# Side-chain choices for a minibinder against a bacterial thioesterase domain-containing protein

A phenylalanine on one of the target's helices stood at the centre of the site, with a methionine and an asparagine nearby. The target was a bacterial thioesterase domain-containing protein, and the binder a 71-residue minibinder that faced it with a β-sheet. All structures and binding outcomes here were predictions, with no measurements behind them.

Target sequence: MNLIEQLGIQKLVLTPTGFTAQMPLGNFHAQPQGFLNGGATLAFAEVAAGMASNFLLDDKHFAVGQAVNGNHLNPTKAAGILFAQGLLLHKGGRTHVWELKFTDAREVLVAQATVTNAIVAKRYE

Starting binder: HSKKKKTFKVMIEQTKEGKIIGAQKLDSKGKISELTAEEVEALFKKYPKARAEYEVKLGDRIFKIWFFEEN

Modelled complex:
């Protein structure tokens, strides 16, 4: 079982301008004091934006995570559900740029992230 | 010279047992729409050469992106 599988991202839904998704939180996502680990949030950002980019691409290309950065704005416990909203800021032939906002069930802004995906041509099998 | 073939894609979220939780179609014009499980079944019957080019396992869910060619 790998990192992506352990995150438990659910309900990735693309919209005309971006996507939504959610991640139920538990001990896997916790830092030592029981708060949500910021690294788990950034992993959520990269995986969700990668999936969204790959859905938008034709069968000749795939997306590879090139950069992830973020700001952890409000600490939250590693419990409940973390909600993501992605906005596609740039859809280029060589790059996709996503902005993500993460909120809790009370709509408190937990974090913000930017993900840059490189668009790569597939090799022949 | 090669001709443009219209393609569309369907992203399917399913359980490990194969139950469809949700499905979205991206058509050749970039329009996104939701599909029911019945509509997904109809697409696979109409397009038996559809192929999965992307799969991610996420907890108890599997996400697959299927490519369909219109002929």
């Amino acid at each position: 079982m790998n990192l992506i599988e352990q995150l438990g991202i659910q309900k990735l839904v693309l919209t005309p301008t971006g996507f939504t998704a959610q991640m139920p939180l538990g001990n896997f996502h916790a830092q030592p004091q029981g708060f949500l680990n910021g690294g788990a949030t950034l992993a959520f950002a990269e995986v969700a934006a990668g999936m969204a980019s790959n859905f938008l691409l034709d069968d000749k290309h795939f997306a590879v995570g090139q950069a992830v950065n973020g700001n952890h704005l409000n600490p939250t416990k590693a419990a409940g559900i973390l909600f993501a909203q992605g906005l596609l800021l740039h859809k280029g032939g060589r790059t996709h740029v996503w902005e993500l906002k993460f909120t809790d069930a009370r709509e408190v802004l937990v974090a913000q992230a930017t993900v840059t995906n490189a668009i790569v041509a597939k090799r022949y099998e | 010279h090669s001709k443009k073939k219209k393609t569309f894609k369907v992203m399917i979220e399913q359980t490990k047992e194969g139950k469809i939780i949700g499905a979205q179609k991206l058509d050749s014009k970039g329009k996104i729409s939701e599909l029911t499980a019945e509509e997904v079944e109809a697409l696979f019957k109409k397009y038996p050469k559809a192929r999965a080019e992307y799969e991610v396992k996420l907890g108890d869910r599997i996400f697959k992106i299927w490519f369909f060619e219109e002929n």

Each variant was made from, and compared with, the incumbent, meaning the best design up to that point. Residues belong to the binder unless assigned to the target.

## Variant 1

Lysine went in place of Val10, a first-strand residue that only grazed target Phe55. The computed reading was a large loss in affinity. Lysine grazed Phe55 too, but Lys9 lost its hydrogen bond to target Asn54, Met11 left target Leu12, and Gln24 left target Phe55. Valine suits β-strands and may have been steadying these residues.

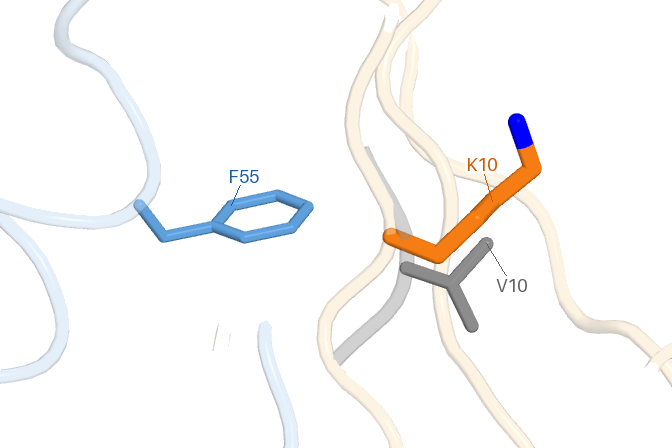
Lysine (orange) in place of Val10 (gray), beside target Phe55 (blue). The close-ups each come from a single predicted structure, whose polar contacts are dashed; the description keeps to bonds found in a majority of the models.

## Variant 2

Asparagine went in place of Tyr54, which lay on the fourth strand against target Met51 and Asn54. In the modelled complex, this was an affinity-reducing change. The new side chain made no lasting contact, probably because it was too short to reach the target helix.

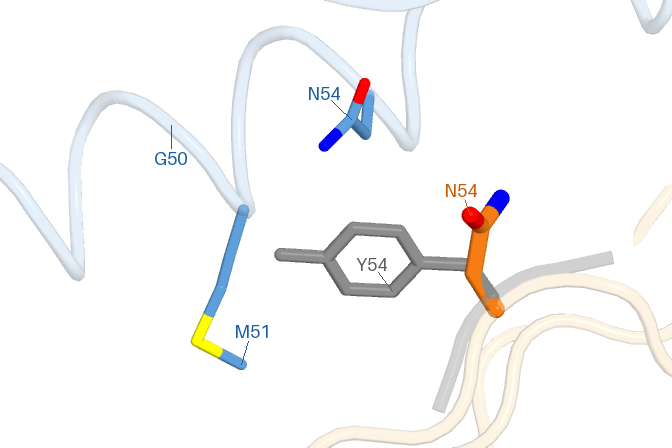
Asparagine in place of Tyr54, with target Gly50, Met51 and Asn54.

## Variant 3

The first strand took isoleucine in place of Met11, which had touched target Leu12 and Phe55, and tyrosine in place of Glu13, which had hydrogen-bonded to the backbone of target Lys11. With them came histidine in place of Leu58, previously against target Ile4, Ile9 and Met51, and phenylalanine in place of Ile65, previously against target Asn54 and Phe55. Were the binder to adopt all four, a severe loss of binding would be expected.

His58 bonded to the backbone of target Ile4 and Ile9, but Ile11 missed target Leu12, Tyr13 lacked the glutamate's hydrogen bond, and Glu53 lost its salt bridge to target Lys122. No single change could be blamed.

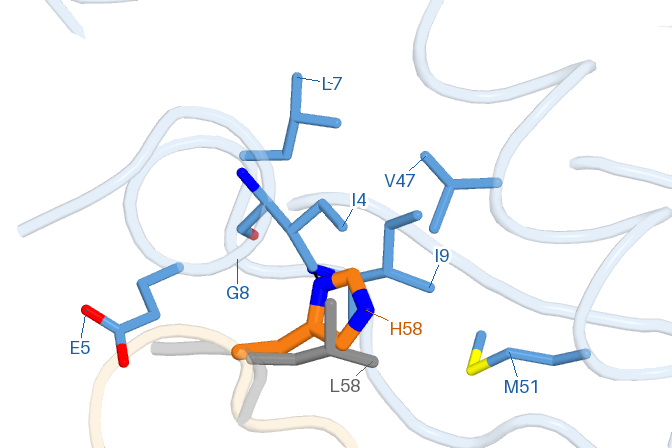
Histidine in place of Leu58, with target Ile4, Gly8, Ile9 and Met51.

## Variant 4

Valine went in place of Phe63, whose ring reached from the fifth strand to target Gln10, Leu12 and Met51. The model said this strengthened the interface, and the variant became the incumbent. The contacts did not explain why: valine made no steady ones, and Leu58 lost target Ile4. Possibly the ring had been crowded while Leu58 also pressed on target Met51.

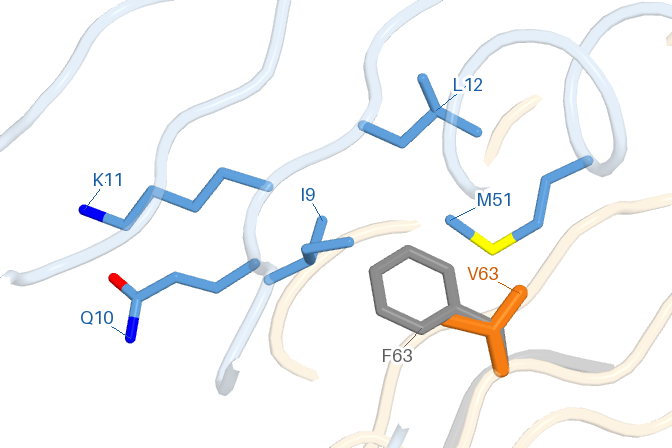
Valine in place of Phe63, with target Gln10, Leu12 and Met51.

## Variant 5

Threonine went in place of Glu13, which touched target Gln10 and bonded to the backbone of target Lys11. This variant was predicted to bind far less avidly than the incumbent. Threonine held no stable contact, and Arg61 also slipped from target Gln10. The target loop apparently called for a hydrogen-bond acceptor with glutamate's reach.

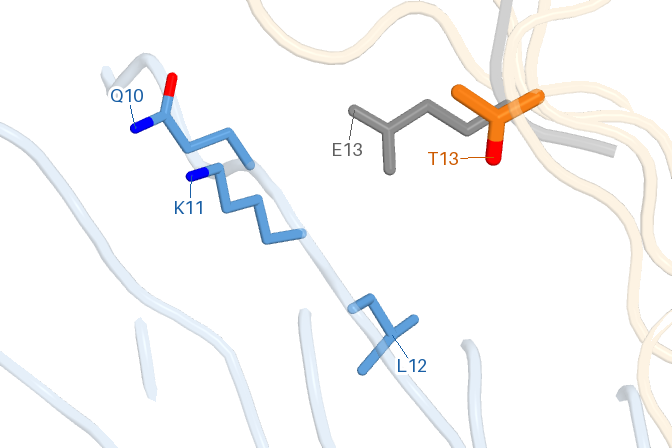
Threonine in place of Glu13, with target Gln10, Lys11 and Leu12.

## Variant 6

Methionine went in place of Tyr54, the ring resting on target Met51 and Asn54. The prediction suggested no real difference, and the incumbent stayed. Methionine kept the same partners, implying that reach mattered more here than an aromatic ring or a hydroxyl.

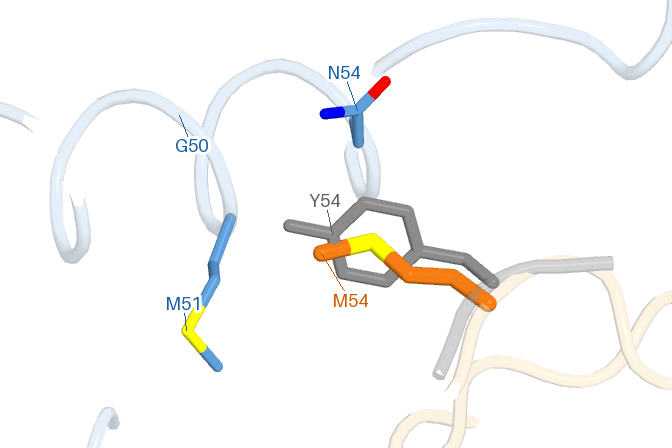
Methionine in place of Tyr54, with target Gly50, Met51 and Asn54.

## Variant 7

Glutamate went in place of Ile65, on the fifth strand against target Asn54 and Phe55. For the computed complex, the change reduced affinity. Glutamate retained only Phe55, while Tyr54 and Gln24 lost their hold on the same target helix. A charge was probably unwelcome in this largely nonpolar patch.

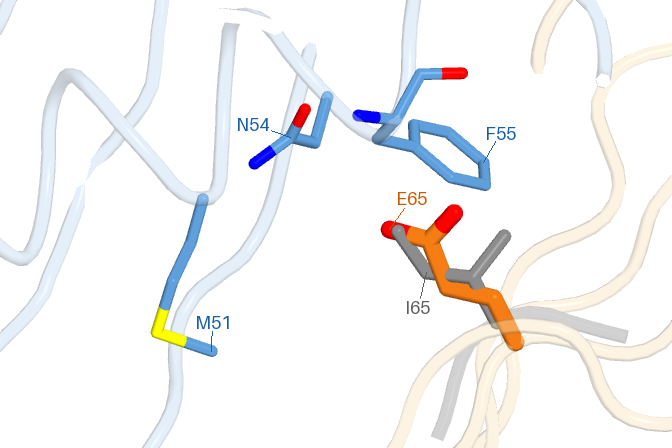
Glutamate in place of Ile65, with target Met51, Asn54 and Phe55.

## Variant 8

Glutamate in place of His1 and histidine in place of Lys4 altered loop positions with no steady target contact. They came with isoleucine in place of Lys9, which bonded to the backbone of target Asn54, Phe55 and Leu57, and tyrosine in place of Glu53, the salt-bridge partner of target Lys122. A binder taking on this set was expected to bind much more weakly.

Ile9 still touched target Phe55 but lost the hydrogen bonds, and Tyr53 traded the salt bridge for a bond to the backbone of target Asn54. Lysine's amine probably capped the carbonyls at the end of the target helix, though its contribution was not isolated.

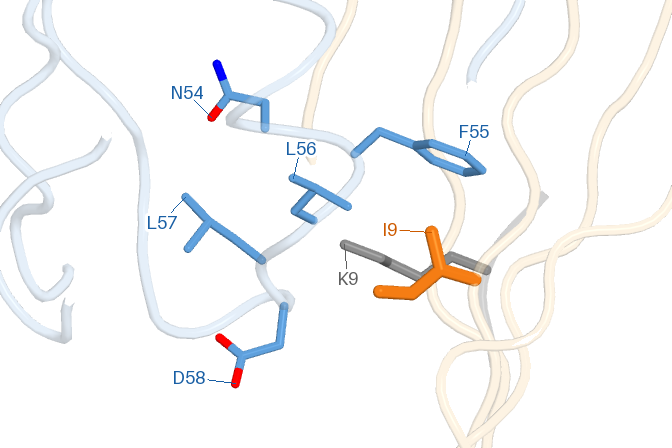
Isoleucine in place of Lys9, with target Asn54, Phe55 and Leu57.

## Variant 9

Threonine went in place of Leu58, which now leaned from the fourth strand onto target Ile9 and Met51. According to the model, the interface grew stronger, and this became the incumbent, with Val63 retained. Threonine nestled against target Ile4 and Ile9 and hydrogen-bonded to their backbone and that of target Gly8. Its small side chain seemed to satisfy exposed backbone groups while preserving some nonpolar contact.

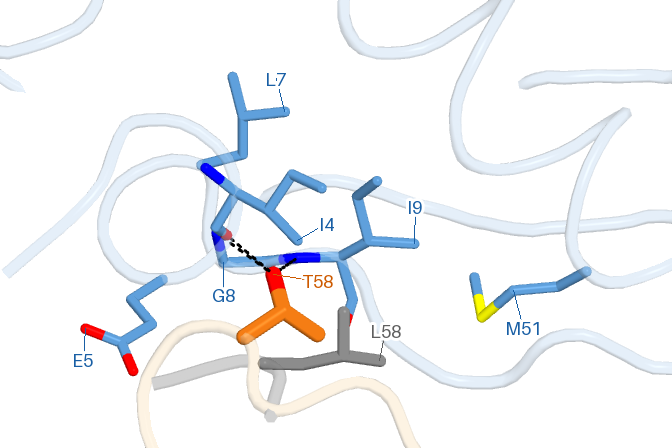
Threonine in place of Leu58, with target Ile4, Gly8 and Ile9.

## Variant 10

This variant put arginine in place of Lys9, methionine in place of Gln24 and phenylalanine in place of Leu26, all positions touching target Phe55. It also put glutamate in place of Tyr54, beside target Met51 and Asn54. It was predicted to bind much less tightly than the incumbent. No reliable binding arrangement emerged, so contacts could not explain the result; perhaps too much changed around one target helix.

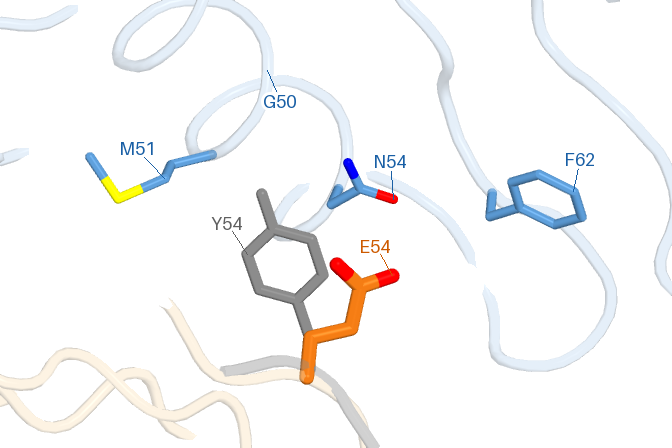
Glutamate in place of Tyr54, laid onto the earlier design's pose, with target Met51, Asn54 and Phe62.

## Variant 11

Proline went in place of Ala37, a helix residue off the interface, alongside methionine in place of Tyr54 and phenylalanine in place of Val63, both then touching target Met51. Leucine went in place of Thr58, the partner of the target backbone around Gly8. The computed verdict was a probable loss in affinity.

Leu58 and Phe63 resumed their starting contacts, threonine's hydrogen bonds vanished, and Met54 touched only target Asn54. The missing bonds, renewed crowding or a proline-strained helix could each have contributed.

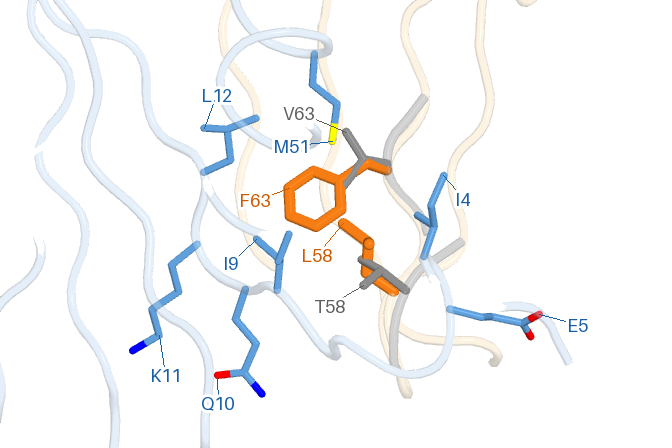
Leucine in place of Thr58 and phenylalanine in place of Val63, with target Ile4, Ile9, Leu12 and Met51.

## Variant 12

Tryptophan went in place of Glu13, then bonded to the backbone of target Lys11 and Leu12. In the predicted complex, the change lowered affinity. The indole spread over target Ile9, Gln10, Leu12 and Met51, while Val63 lost that methionine. Broader packing apparently did not repay the lost hydrogen bonds, which tyrosine and threonine had also failed to make.

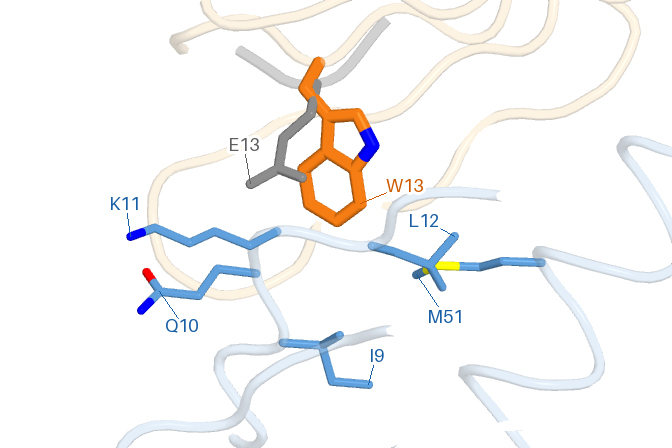
Tryptophan in place of Glu13, with target Ile9, Gln10, Leu12 and Met51.

## Variant 13

Leucine in place of Ile21 and glycine in place of Lys49 altered strand and loop positions lacking steady target contact. They accompanied methionine in place of Tyr54 and phenylalanine in place of Val63, both adjoining target Met51. Were the binder to carry these, the predicted result would be improved binding, so all four passed into the incumbent.

Met54 kept tyrosine's partners, and Phe63 covered target Ile9, Gln10, Leu12 and Met51. The ring may have fitted better with threonine at position 58 than with leucine, although the changes outside the interface could also have helped.

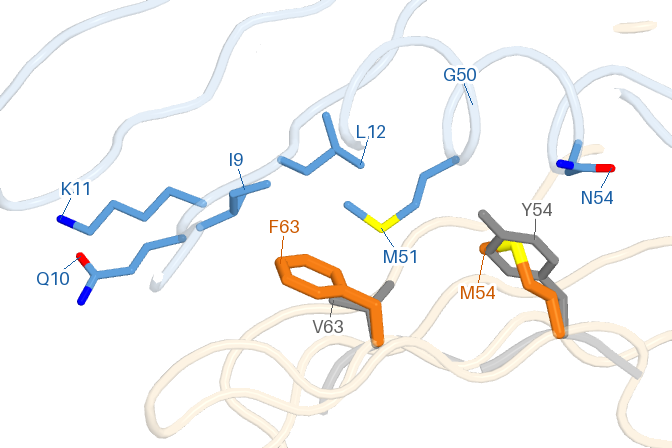
Phenylalanine in place of Val63 and methionine in place of Tyr54, with target Ile9, Leu12, Met51 and Asn54.

## Variant 14

Arginine went in place of Thr58, which bonded to the backbone of target Ile4, Gly8 and Ile9. The model indicated a greatly weakened interface. It could not place the binder with confidence, leaving no contacts to interpret. A long, charged side chain plausibly did not fit so close to the target backbone.

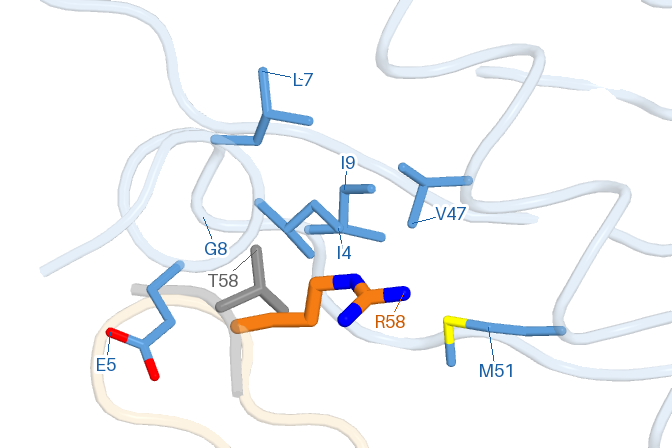
Arginine in place of Thr58, with target Ile4, Gly8, Ile9 and Val47.

## Variant 15

Valine went in place of Gln24, a second-strand residue that touched target Val13 and Phe55 and bonded to the backbone of target Leu14. The variant was expected to bind less avidly than the incumbent. Valine preserved the packing but not the hydrogen bond, suggesting that glutamine's amide mattered.

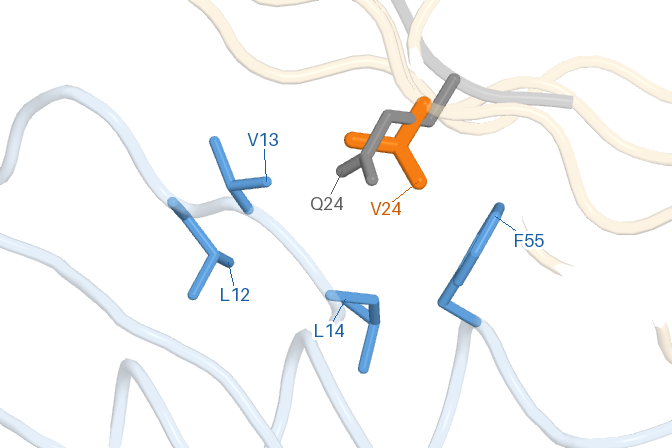
Valine in place of Gln24, with target Val13, Leu14 and Phe55.

## Variant 16

Asparagine went in place of Lys29, in a loop clear of the target, and glutamine in place of Met54, against target Met51 and Asn54. Leucines went in place of Glu53, paired with target Lys122 but close to the like charge of target Asp59, and in place of Phe67, against that same aspartate. The computed reading was no real difference, and the incumbent remained.

Gln54 hydrogen-bonded to target Asn54, Leu67 kept target Asp59, and Leu53 merely brushed target Lys122. Losing an attraction and a repulsion together may have balanced out.

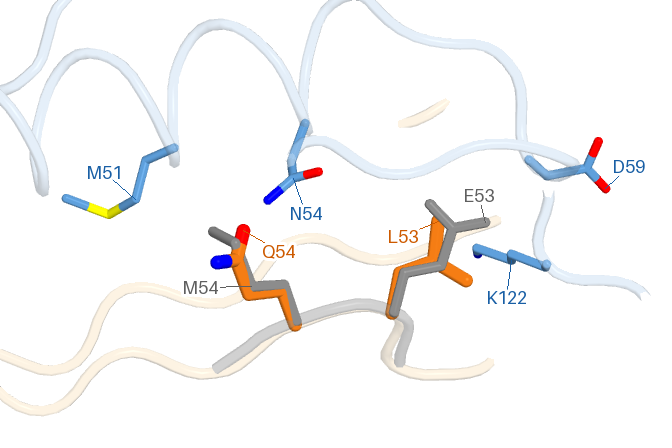
Glutamine in place of Met54 and leucine in place of Glu53, with target Met51, Asn54, Asp59 and Lys122.

## Variant 17

Tyrosine went in place of Glu53, leucine in place of Val56, lysine in place of Arg61 and tryptophan in place of Phe67. The old residues' target partners included Lys122, Met51, Gln10 and Asp59, respectively. In the modelled complex, the combination was affinity-reducing.

Leu56 additionally reached target Ile4 and Val47, and Trp67 added target Asp58. However, the salt bridge disappeared, Met11 left target Leu14, and Ile32 left target Thr15 and Pro16. Extra bulk on one side of the sheet may have lifted the other.

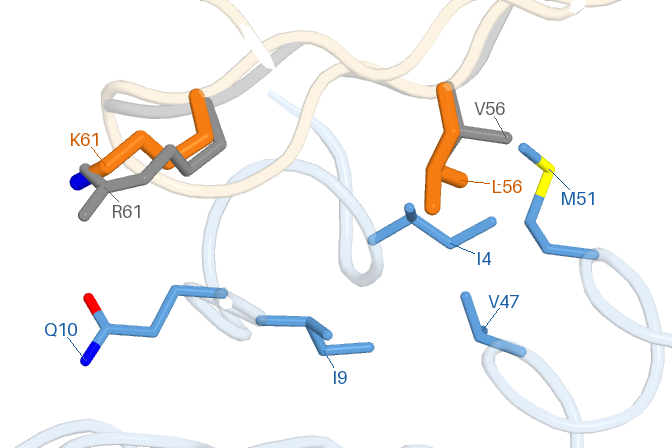
Leucine in place of Val56 and lysine in place of Arg61, with target Ile4, Gln10, Val47 and Met51.

## The resulting design

Variant 13 was best overall, with a confidently modelled interface and far better predicted binding than the start. It carried leucine in place of Ile21, glycine in place of Lys49, methionine in place of Tyr54 and threonine in place of Leu58; position 63 had returned to phenylalanine.

Final binder: HSKKKKTFKVMIEQTKEGKILGAQKLDSKGKISELTAEEVEALFKKYPGARAEMEVKTGDRIFKIWFFEEN

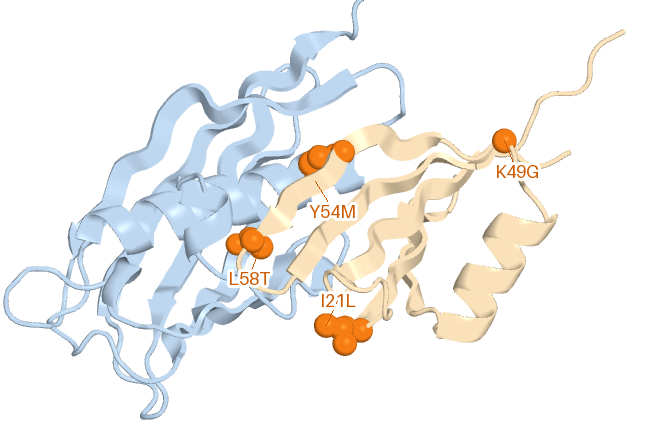
The final complex, with the target pale blue, the binder pale orange and side chains differing from the start as orange spheres.

## What the target wanted

The predictions favored nonpolar cover for target Phe55, supplied by Met11, Leu26, Ile32 and Ile65, together with polar side chains that reached the target backbone. These were a small hydroxyl at position 58, glutamate at 13, glutamine at 24 and, less certainly, lysine at 9. Position 54 needed enough length to meet the target helix. Position 63 seemed to depend on position 58, with valine preferred alongside leucine and phenylalanine accommodated alongside threonine.

The predictions argued against lysine at 10, glutamate at 65 and arginine at 58, and against trading hydrogen bonds to the target backbone for nonpolar contact alone.